# Tuning a nanobody against a bacterial helix-turn-helix protein

The target is a bacterial helix-turn-helix protein, or possibly one domain of it.

Target sequence: MTIPAHRIAFGERLRTLRRELGWSSQEAFAHHVGLDRTYISGLERGSRNPTLDVIVKLAHGLDVKPAELLSTIY

The binder is a nanobody, a single antibody domain with three variable loops (CDR1, CDR2 and CDR3) on a supporting framework.

Starting sequence: QVQLVESGGGLVQVGGSLRLSCVVSGSIVSVSSMGWYRQAPGKRREMVADIFEDGREYYAGSVKGRFTISRDNAKKTSYLQMNNVKPEDTGVYYCRLRSNDRYWGQGTQVTVSS

Predicted complex (target, then binder):
Amino acid sequence: MTIPAHRIAFGERLRTLRRELGWSSQEAFAHHVGLDRTYISGLERGSRNPTLDVIVKLAHGLDVKPAELLSTIY
Amino acid sequence: QVQLVESGGGLVQVGGSLRLSCVVSGSIVSVSSMGWYRQAPGKRREMVADIFEDGREYYAGSVKGRFTISRDNAKKTSYLQMNNVKPEDTGVYYCRLRSNDRYWGQGTQVTVSS
């Protein structure tokens, strides 16, 4: 078990919000926020540790507050 | 100073078509993307379609193949062609513009009746 629980929680929350808000494709969403699809995939699987700037970029792309992306982390 | 005005909403029968327009006014340096979002009562606003400066088009899975987004840069206008509409397409449709900042229109109601 090598992936921290908070990264898994963030990744699943990101995937949930992305899909709920109409971004059914990782590629489309990655292009929308200016990131690589493989990086988005890594975030959603918990294999990447996003910086604060990346979290803000994702939230802006989803038109949500950054806090919503962090809401499942304890 | 920047305003987005949507038009073309209204009542449309299931299976019918409707064309929404969004006109941008005011001073804008550049436009990176224009998009359409919708919100049904009691639901969060969702992306429907987006068109980028390079011309790439993105669609929500629920509308792909039925809706088409386009833009006319000379007229500073975005269009959403809605074909084969379904009851679940009912909602308020918002135009969105992204540049250095993000701008929203006031919305236009689309109601799909059987």
């Amino acid at each position: 078990m090598t992936i921290p629980a908070h990264r898994i929680a963030f990744g699943e929350r990101l995937r949930t919000l992305r899909r709920e808000l109409g971004w059914s494709s990782q590629e489309a969403f990655a292009h929308h926020v200016g990131l690589d699809r493989t990086y988005i995939s890594g975030l959603e699987r918990g294999s990447r540790n996003p910086t604060l700037d990346v979290i803000v970029k994702l939230a802006h792309g989803l038109d949500v507050k950054p806090a919503e992306l962090l809401s499942t982390i304890y | 100073q920047v305003q987005l005005v949507e038009s073309g909403g209204g009542l449309v029968q299931v299976g019918g078509s409707l064309r929404l327009s969004c006109v941008v006014s005011g001073s804008i340096v550049s436009v990176s993307s224009m998009g359409w979002y919708r919100q049904a009562p009691g639901k969060r606003r969702e992306m429907v379609a987006d068109i980028f400066e390079d011309g790439r088009e993105y669609y929500a899975g629920s509308v792909k193949g039925r809706f088409t987004i386009s833009r006319d840069n000379a007229k500073k206008t975005s269009y959403l062609q809605m074909n084969n509409v379904k009851p679940e397409d009912t909602g308020v449709y918002y135009c969105r513009l992204r540049s250095n900042d993000r701008y929203w229109g006031q919305g236009t109601q689309v109601t799909v009746s059987s």

The site on the target combines helical residues (Arg13, Leu17, Glu20, Leu21, Glu27, Ala28, His31, His32 and Glu68) with loop residues (Gly22, Trp23, Ser24, Asp63 and Val64). Numbering runs sequentially along each chain and follows no antibody scheme.

Every structure here, and every verdict on whether a swap strengthens, weakens or preserves binding, is computed rather than measured. Each round modifies the best design so far and is compared with it. At first that is the starting nanobody, which the modelling cannot place reliably on the target.

## 1. Asp50→Ala

Should you prioritize Asp50→Ala, in the binder's CDR2, when choosing which designs to make?

Result: No, predicted binding falls, and the swap is dropped.

Alanine replaces a negatively charged carboxylate with a small methyl side chain. Neither version has a dependable pose, so the loss cannot be traced to a particular contact.

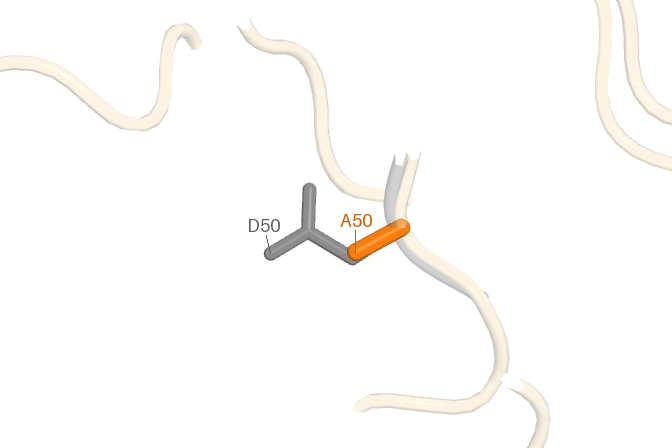
Asp50→Ala, with the old binder laid onto the new pose and the old side chain gray, the new one orange and no target residue (blue in these close-ups) near enough to draw. These views use one predicted model apiece and draw its polar contacts as dashes; the description keeps to bonds found in a majority of the models.

## 2. Tyr58→Ile

How would you categorise the binder's CDR2 swap Tyr58→Ile: affinity-enhancing, affinity-reducing or affinity-neutral?

Result: Affinity-reducing, by prediction, so Tyr58 stays.

Isoleucine is hydrophobic but lacks tyrosine's flat ring and hydrogen-bonding hydroxyl. Either feature might matter, although the binder's placement is too uncertain to tell.

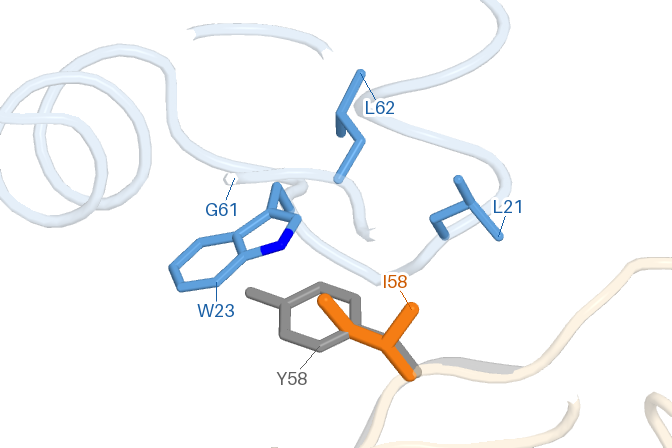
Tyr58→Ile, with the old binder overlaid on the new pose, near target Leu21, Trp23, Gly61 and Leu62.

## 3. Phe52→Asn

Would you expect Phe52→Asn, in CDR2, to loosen the binder's hold on the target?

Result: No, the modelled hold is about the same, and the swap is not kept.

Phe52 has no reliable contacts to compare, while the smaller, polar Asn52 forms a hydrogen bond to target His31. An amide suits a histidine partner, but a plausible bond does not guarantee a better design.

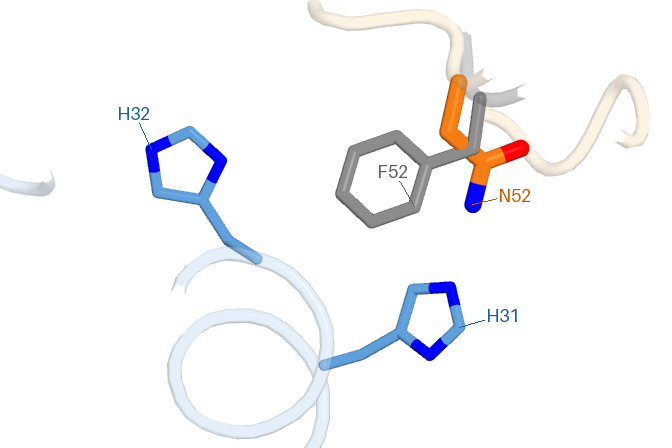
Phe52→Asn beside target His31 and His32.

## 4. Arg98→Asn

Is Arg98→Asn, in the binder's CDR3, bad news for binding?

Result: No, the prediction is neutral news, and Arg98 remains.

A long, positive side chain becomes short and uncharged. Neither design settles convincingly on the target, so this tie says little about what the position could do in a well-seated binder.

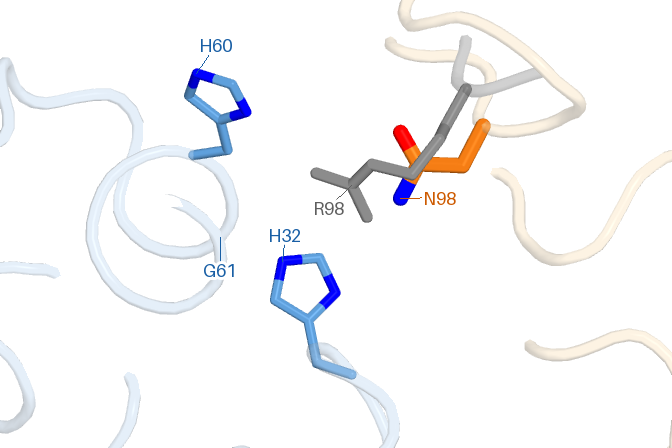
Arg98→Asn with target His32, His60 and Gly61.

## 5. Asp54→Asn and Tyr58→Asn

Does pairing Asp54→Asn with Tyr58→Asn, both in the binder's CDR2, help or hurt?

Result: It hurts predicted binding, and neither swap is carried forward.

The first removes a charge while preserving shape, and the second removes an aromatic ring. With both made together and no trustworthy pose, neither can be singled out.

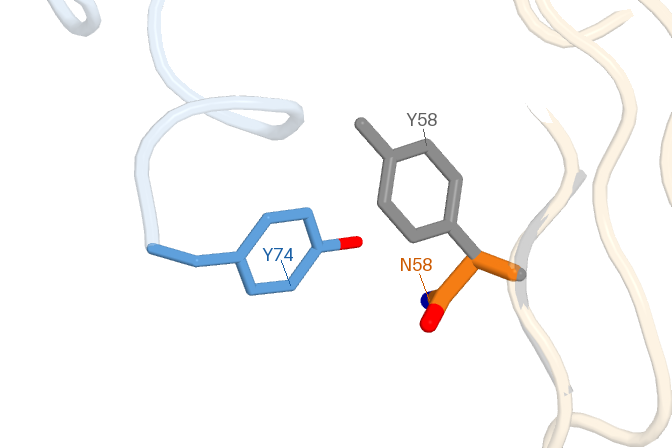
The Tyr58→Asn swap, with the old binder superimposed on the new pose, near target Tyr74.

## 6. Asp54→Ser

Can you tell whether Asp54→Ser, in the binder's CDR2, improves or worsens binding?

Result: It worsens computed binding, so Asp54 stays.

Serine is polar but shorter and uncharged. Both designs lacking Asp54 fare worse, which may mean its carboxylate supports the loop or an interaction, though the uncertain poses cannot confirm either.

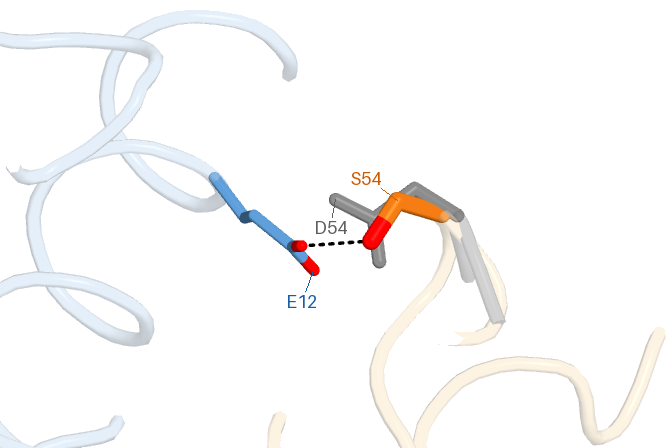
Asp54→Ser near target Glu12, with the old binder laid onto the new pose.

## 7. Tyr58→Arg

Does the binder swap Tyr58→Arg deserve priority among designs to make?

Result: No, binding is expected to fall, and the swap is set aside.

Arginine offers reach, hydrogen-bond donors and a positive charge, yet apparently these do not replace tyrosine at this CDR2 position. No reliable contacts are available to explain why.

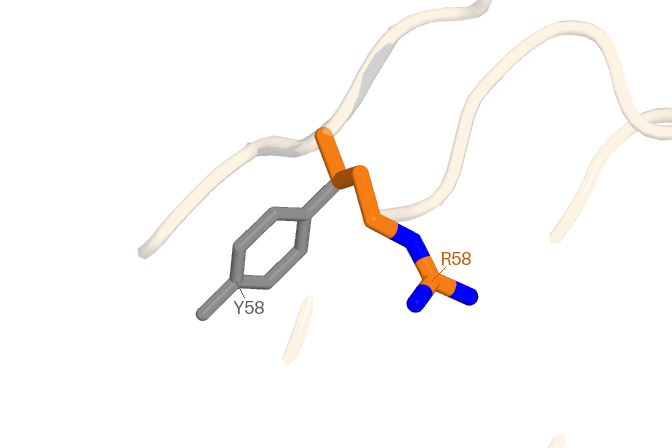
Tyr58→Arg, with the old binder overlaid on the new pose and no target residue close enough to show.

## 8. Asp50→Ser

Is the binder's Asp50→Ser affinity-enhancing, affinity-reducing or affinity-neutral?

Result: It is predicted to be affinity-reducing and is discarded.

Unlike alanine, serine can still form hydrogen bonds from this CDR2 position. Polarity alone therefore seems insufficient, although the pose remains unresolved.

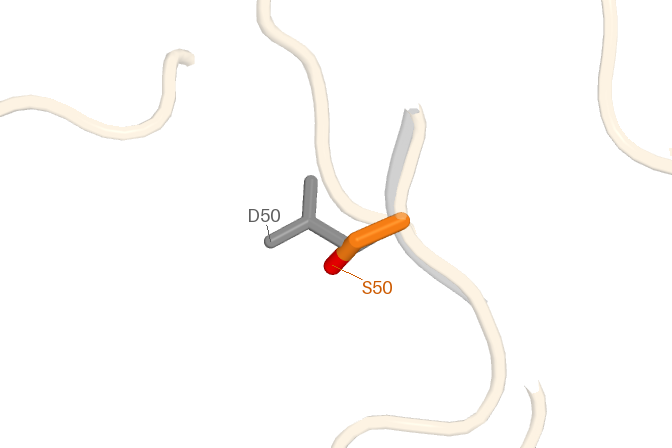
Asp50→Ser, with the old binder superimposed on the new pose and no target residue within drawing range.

## 9. Tyr58→Thr

Would you expect Tyr58→Thr to loosen the binder's grip?

Result: Yes, the modelled grip loosens, and Tyr58 is retained.

Threonine keeps a hydroxyl but holds it much closer to the CDR2 backbone. The placement is still doubtful, but every replacement tried here lacks an aromatic ring, which suggests that the ring matters.

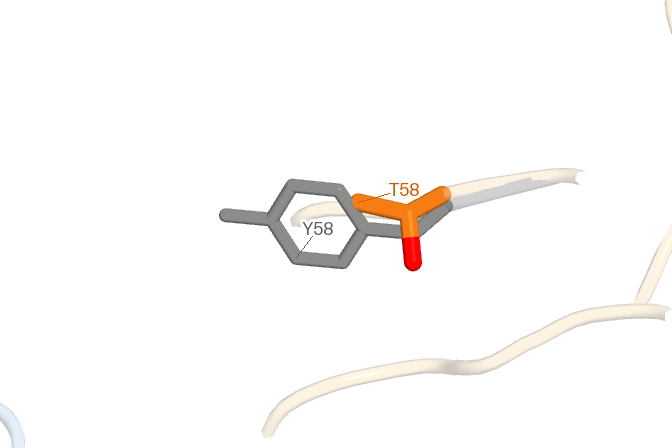
Tyr58→Thr, with the old binder laid onto the new pose and no target residue nearby to draw.

## 10. Asp50→Gly

Does Asp50→Gly in the binder spell trouble for binding?

Result: Yes, predicted binding suffers, so Asp50 stays.

Glycine removes the side chain and makes the CDR2 backbone more flexible. Again no dependable pose emerges. Alanine, serine and glycine are all smaller than aspartate and uncharged, so lost size or lost charge could explain the pattern.

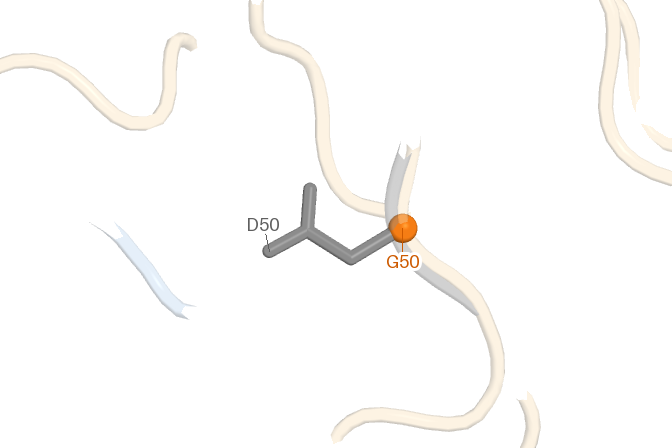
Asp50→Gly, with the old binder overlaid on the new pose and no target residue close enough to appear.

## 11. Phe52→Ser

Does the binder swap Phe52→Ser help or hurt?

Result: Neither, as computed binding is about level, and the swap is not adopted.

Ser52 only grazes target His31, while the original phenylalanine has no reliable placement. As with asparagine, a small polar residue at this CDR2 position brings no clear advantage.

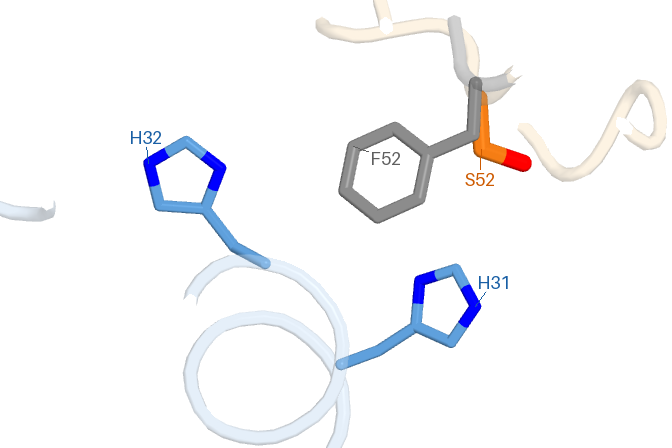
Phe52→Ser next to target His31 and His32.

## 12. Arg56→Lys and Arg102→Lys

Can you tell whether the binder's Arg56→Lys in CDR2, together with Arg102→Lys in CDR3, improves or worsens binding?

Result: The pair improves predicted binding, and this becomes the best design so far.

Where the arginine version has no settled pose, this one shows definite contacts. Lys56 forms a salt bridge with target Glu27 and rests against His31. Lys102 forms a salt bridge with target Asp63 and a hydrogen bond to the backbone of His60.

Both swaps preserve positive charge, which suits those acidic partners. Lysine's slimmer tip may fit more easily than arginine's broad one, but the credit belongs to the pair.

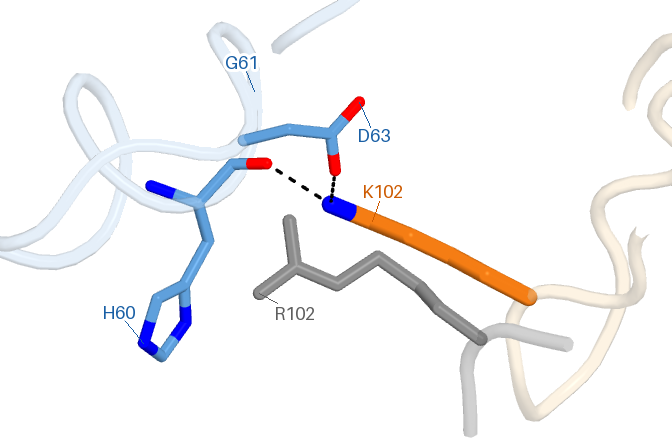
The Arg102→Lys swap with target His60, Gly61 and Asp63.

## 13. Lys102→Ala

Should you prioritize Lys102→Ala, in the binder's CDR3?

Result: No, modelled binding falls, and Lys102 is kept.

Alanine has neither the reach nor the charge to maintain the links to target Asp63 and the His60 backbone, and it makes no lasting contact. Binder Arg98 also loses its hydrogen bond to target His32, suggesting that the swap disturbs the loop's fit more widely.

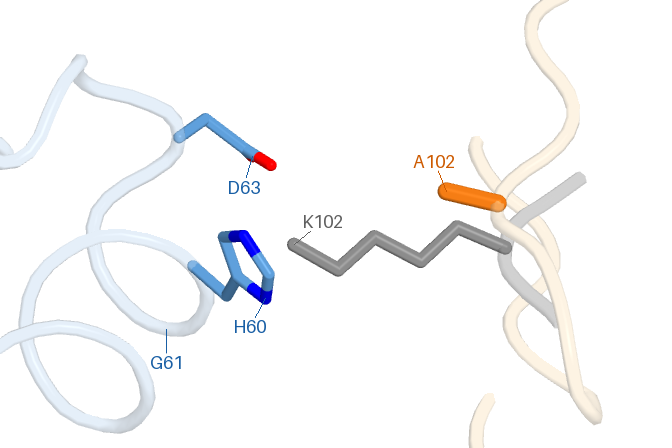
Lys102→Ala with target His60, Gly61 and Asp63.

## 14. Phe52→Tyr

Where does the binder's CDR2 swap Phe52→Tyr belong: affinity-enhancing, affinity-reducing or affinity-neutral?

Result: It is predicted to be affinity-enhancing, and Tyr52 joins the best design so far.

Phe52 lies against target His31 and His32, whereas Tyr52 lies against only His31. Elsewhere, binder Asp50 loses its packing with target Trp23, and binder Asp54 loses a hydrogen bond to His31.

These losses do not explain the gain. Tyrosine may suit the histidines by combining a ring with a polar group, a combination that phenylalanine, asparagine and serine all lack.

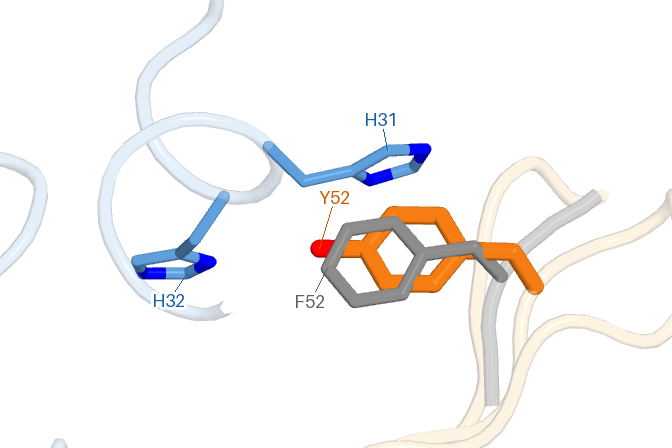
Phe52→Tyr beside target His31 and His32.

## 15. Ile28→Val

Would you expect Ile28→Val, in CDR1, to loosen the binder's hold?

Result: No, the computed hold tightens, and Val28 is carried into the best design so far.

Valine is one carbon shorter, and neither residue touches the target consistently. Binder Asp50 regains its packing with target Trp23. Meanwhile, binder Arg98 loses a hydrogen bond to the target's His32 backbone, and Lys102 loses its links to His60 and Asp63.

The benefit is presumably indirect, perhaps through loop shape. Evidently those Lys102 contacts are not essential to a favorable prediction.

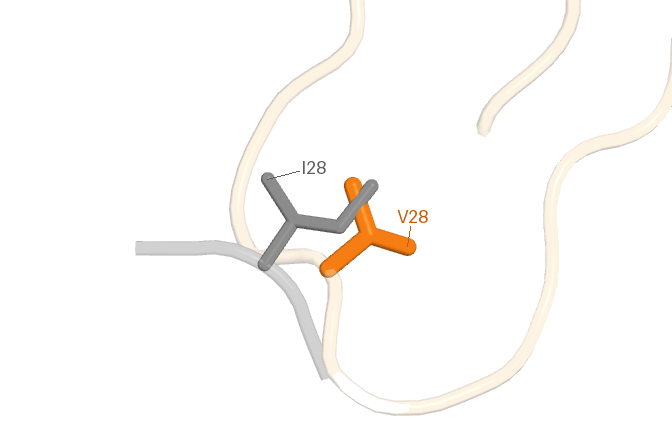
Ile28→Val, with no target residue near enough to draw.

## 16. Asn100→Lys

Is Asn100→Lys, in the binder's CDR3, bad news for binding?

Result: Yes, predicted binding suffers badly, and Asn100 stays.

Neither residue makes a steady target contact, and binder Arg98 even gains a hydrogen bond to the target's His32 backbone. The contacts therefore do not account for the large drop. Asparagine often supports tight turns, so a long, charged replacement might upset the loop.

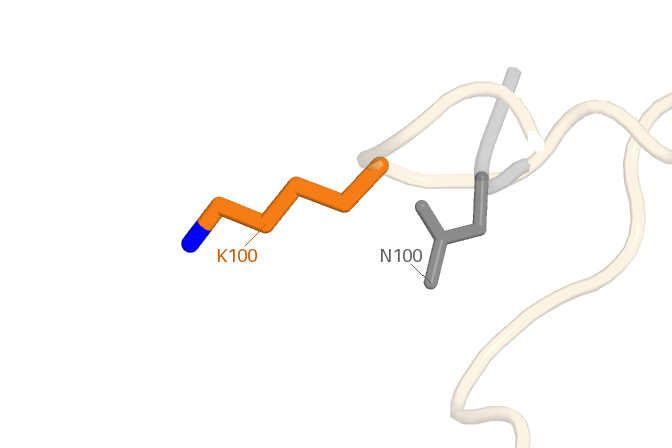
Asn100→Lys, with the old binder laid onto the new pose and no target residue within drawing range.

## 17. Ser32→Lys and Arg98→Glu

Does combining the binder's Ser32→Lys in CDR1 with Arg98→Glu in CDR3 help or hurt?

Result: It hurts modelled binding, and both swaps are dropped.

Binder position 32 has no persistent target contact before or after. Arg98's hydrogen bond to target His32 gives way to a glancing touch from Glu98, and binder Asp50 loses its packing with target Trp23. The charge reversal is a plausible cause, but this round alone cannot separate the swaps.

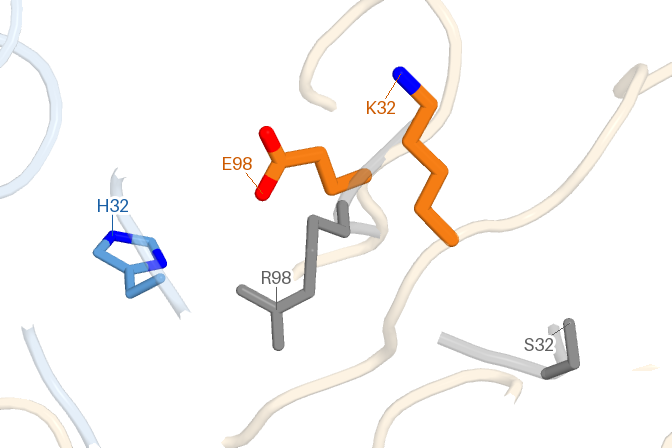
Arg98→Glu and Ser32→Lys, with target His32.

## 18. Arg98→Glu

Can you tell whether the binder's Arg98→Glu, on its own, improves or worsens binding?

Result: It greatly worsens predicted binding, so Arg98 is retained.

Glu98 loses the hydrogen bond to target His32 and finds no stable replacement, while binder Asp50 again parts from target Trp23. Neutral asparagine is tolerated in the poorly placed starting design, so negative charge may be the particular problem. The milder drop in round 17 suggests that Lys32 partly compensates, perhaps by offsetting that charge.

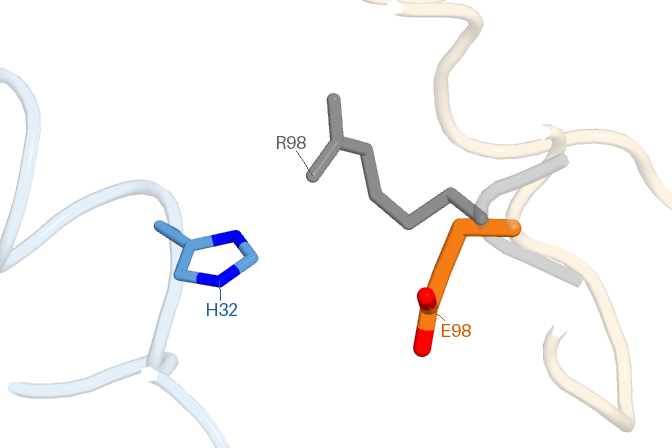
Arg98→Glu beside target His32.

## The resulting design

The best design overall comes from round 15 and carries Ile28→Val, Phe52→Tyr, Arg56→Lys and Arg102→Lys. Its predicted binding is far better than that of the starting nanobody, though confidence in the modelled interface is only moderate.

Final sequence: QVQLVESGGGLVQVGGSLRLSCVVSGSVVSVSSMGWYRQAPGKRREMVADIYEDGKEYYAGSVKGRFTISRDNAKKTSYLQMNNVKPEDTGVYYCRLRSNDKYWGQGTQVTVSS

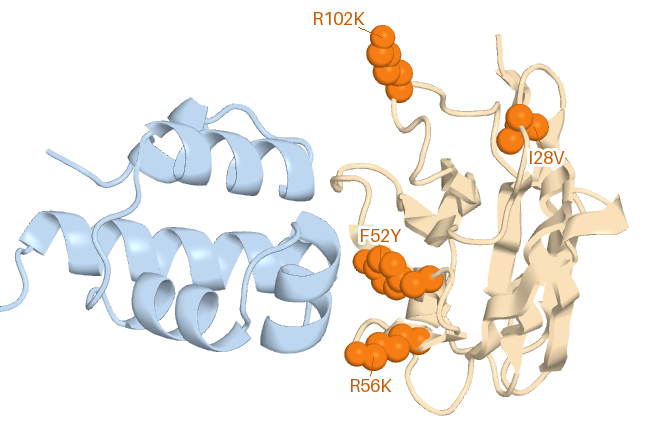
The whole final complex, with the target pale blue, the binder pale orange and the side chains that differ from the start as orange spheres.

## What this target wants from a binder

The predictions favor polar aromatic side chains around the target's His31 and His32. In the final model, binder Tyr52 packs against His31 and hydrogen-bonds to the His32 backbone. Tyr58 lies across target Glu27, Ala28 and His31, also hydrogen-bonding to His31. Binder Lys56 adds packing against His31, although its earlier salt bridge is absent.

In CDR3, the models favor long, positive side chains. Binder Arg98 hydrogen-bonds to target His32, and Arg96, which is never varied, forms a salt bridge with target Asp63. Lysine is preferred to alanine at binder position 102, despite having no contact in the final model.

The target's stretch from Leu21 to Ser24 meets mostly framework residues, none of them tested by swaps. Binder Tyr37 and Met47 join CDR2's Asp50 against Trp23, Met47 and Ala60 cover Gly22, and the backbone of binder Gly61 hydrogen-bonds to Ser24. Binder Arg44 and Glu46 pack on Leu21, which also shares a backbone hydrogen bond with Met47. Arg44 pairs with target Glu68 but sits near the like-charged Arg13.

On the binder, the predictions argue against small, uncharged replacements for Asp50, serine at 54 and non-aromatic residues at 58, though that evidence comes from uncertain poses. They weigh most heavily against glutamate at 98 and lysine at 100. They also favor keeping Val28 and Asn100, which appear to matter without steadily touching the target.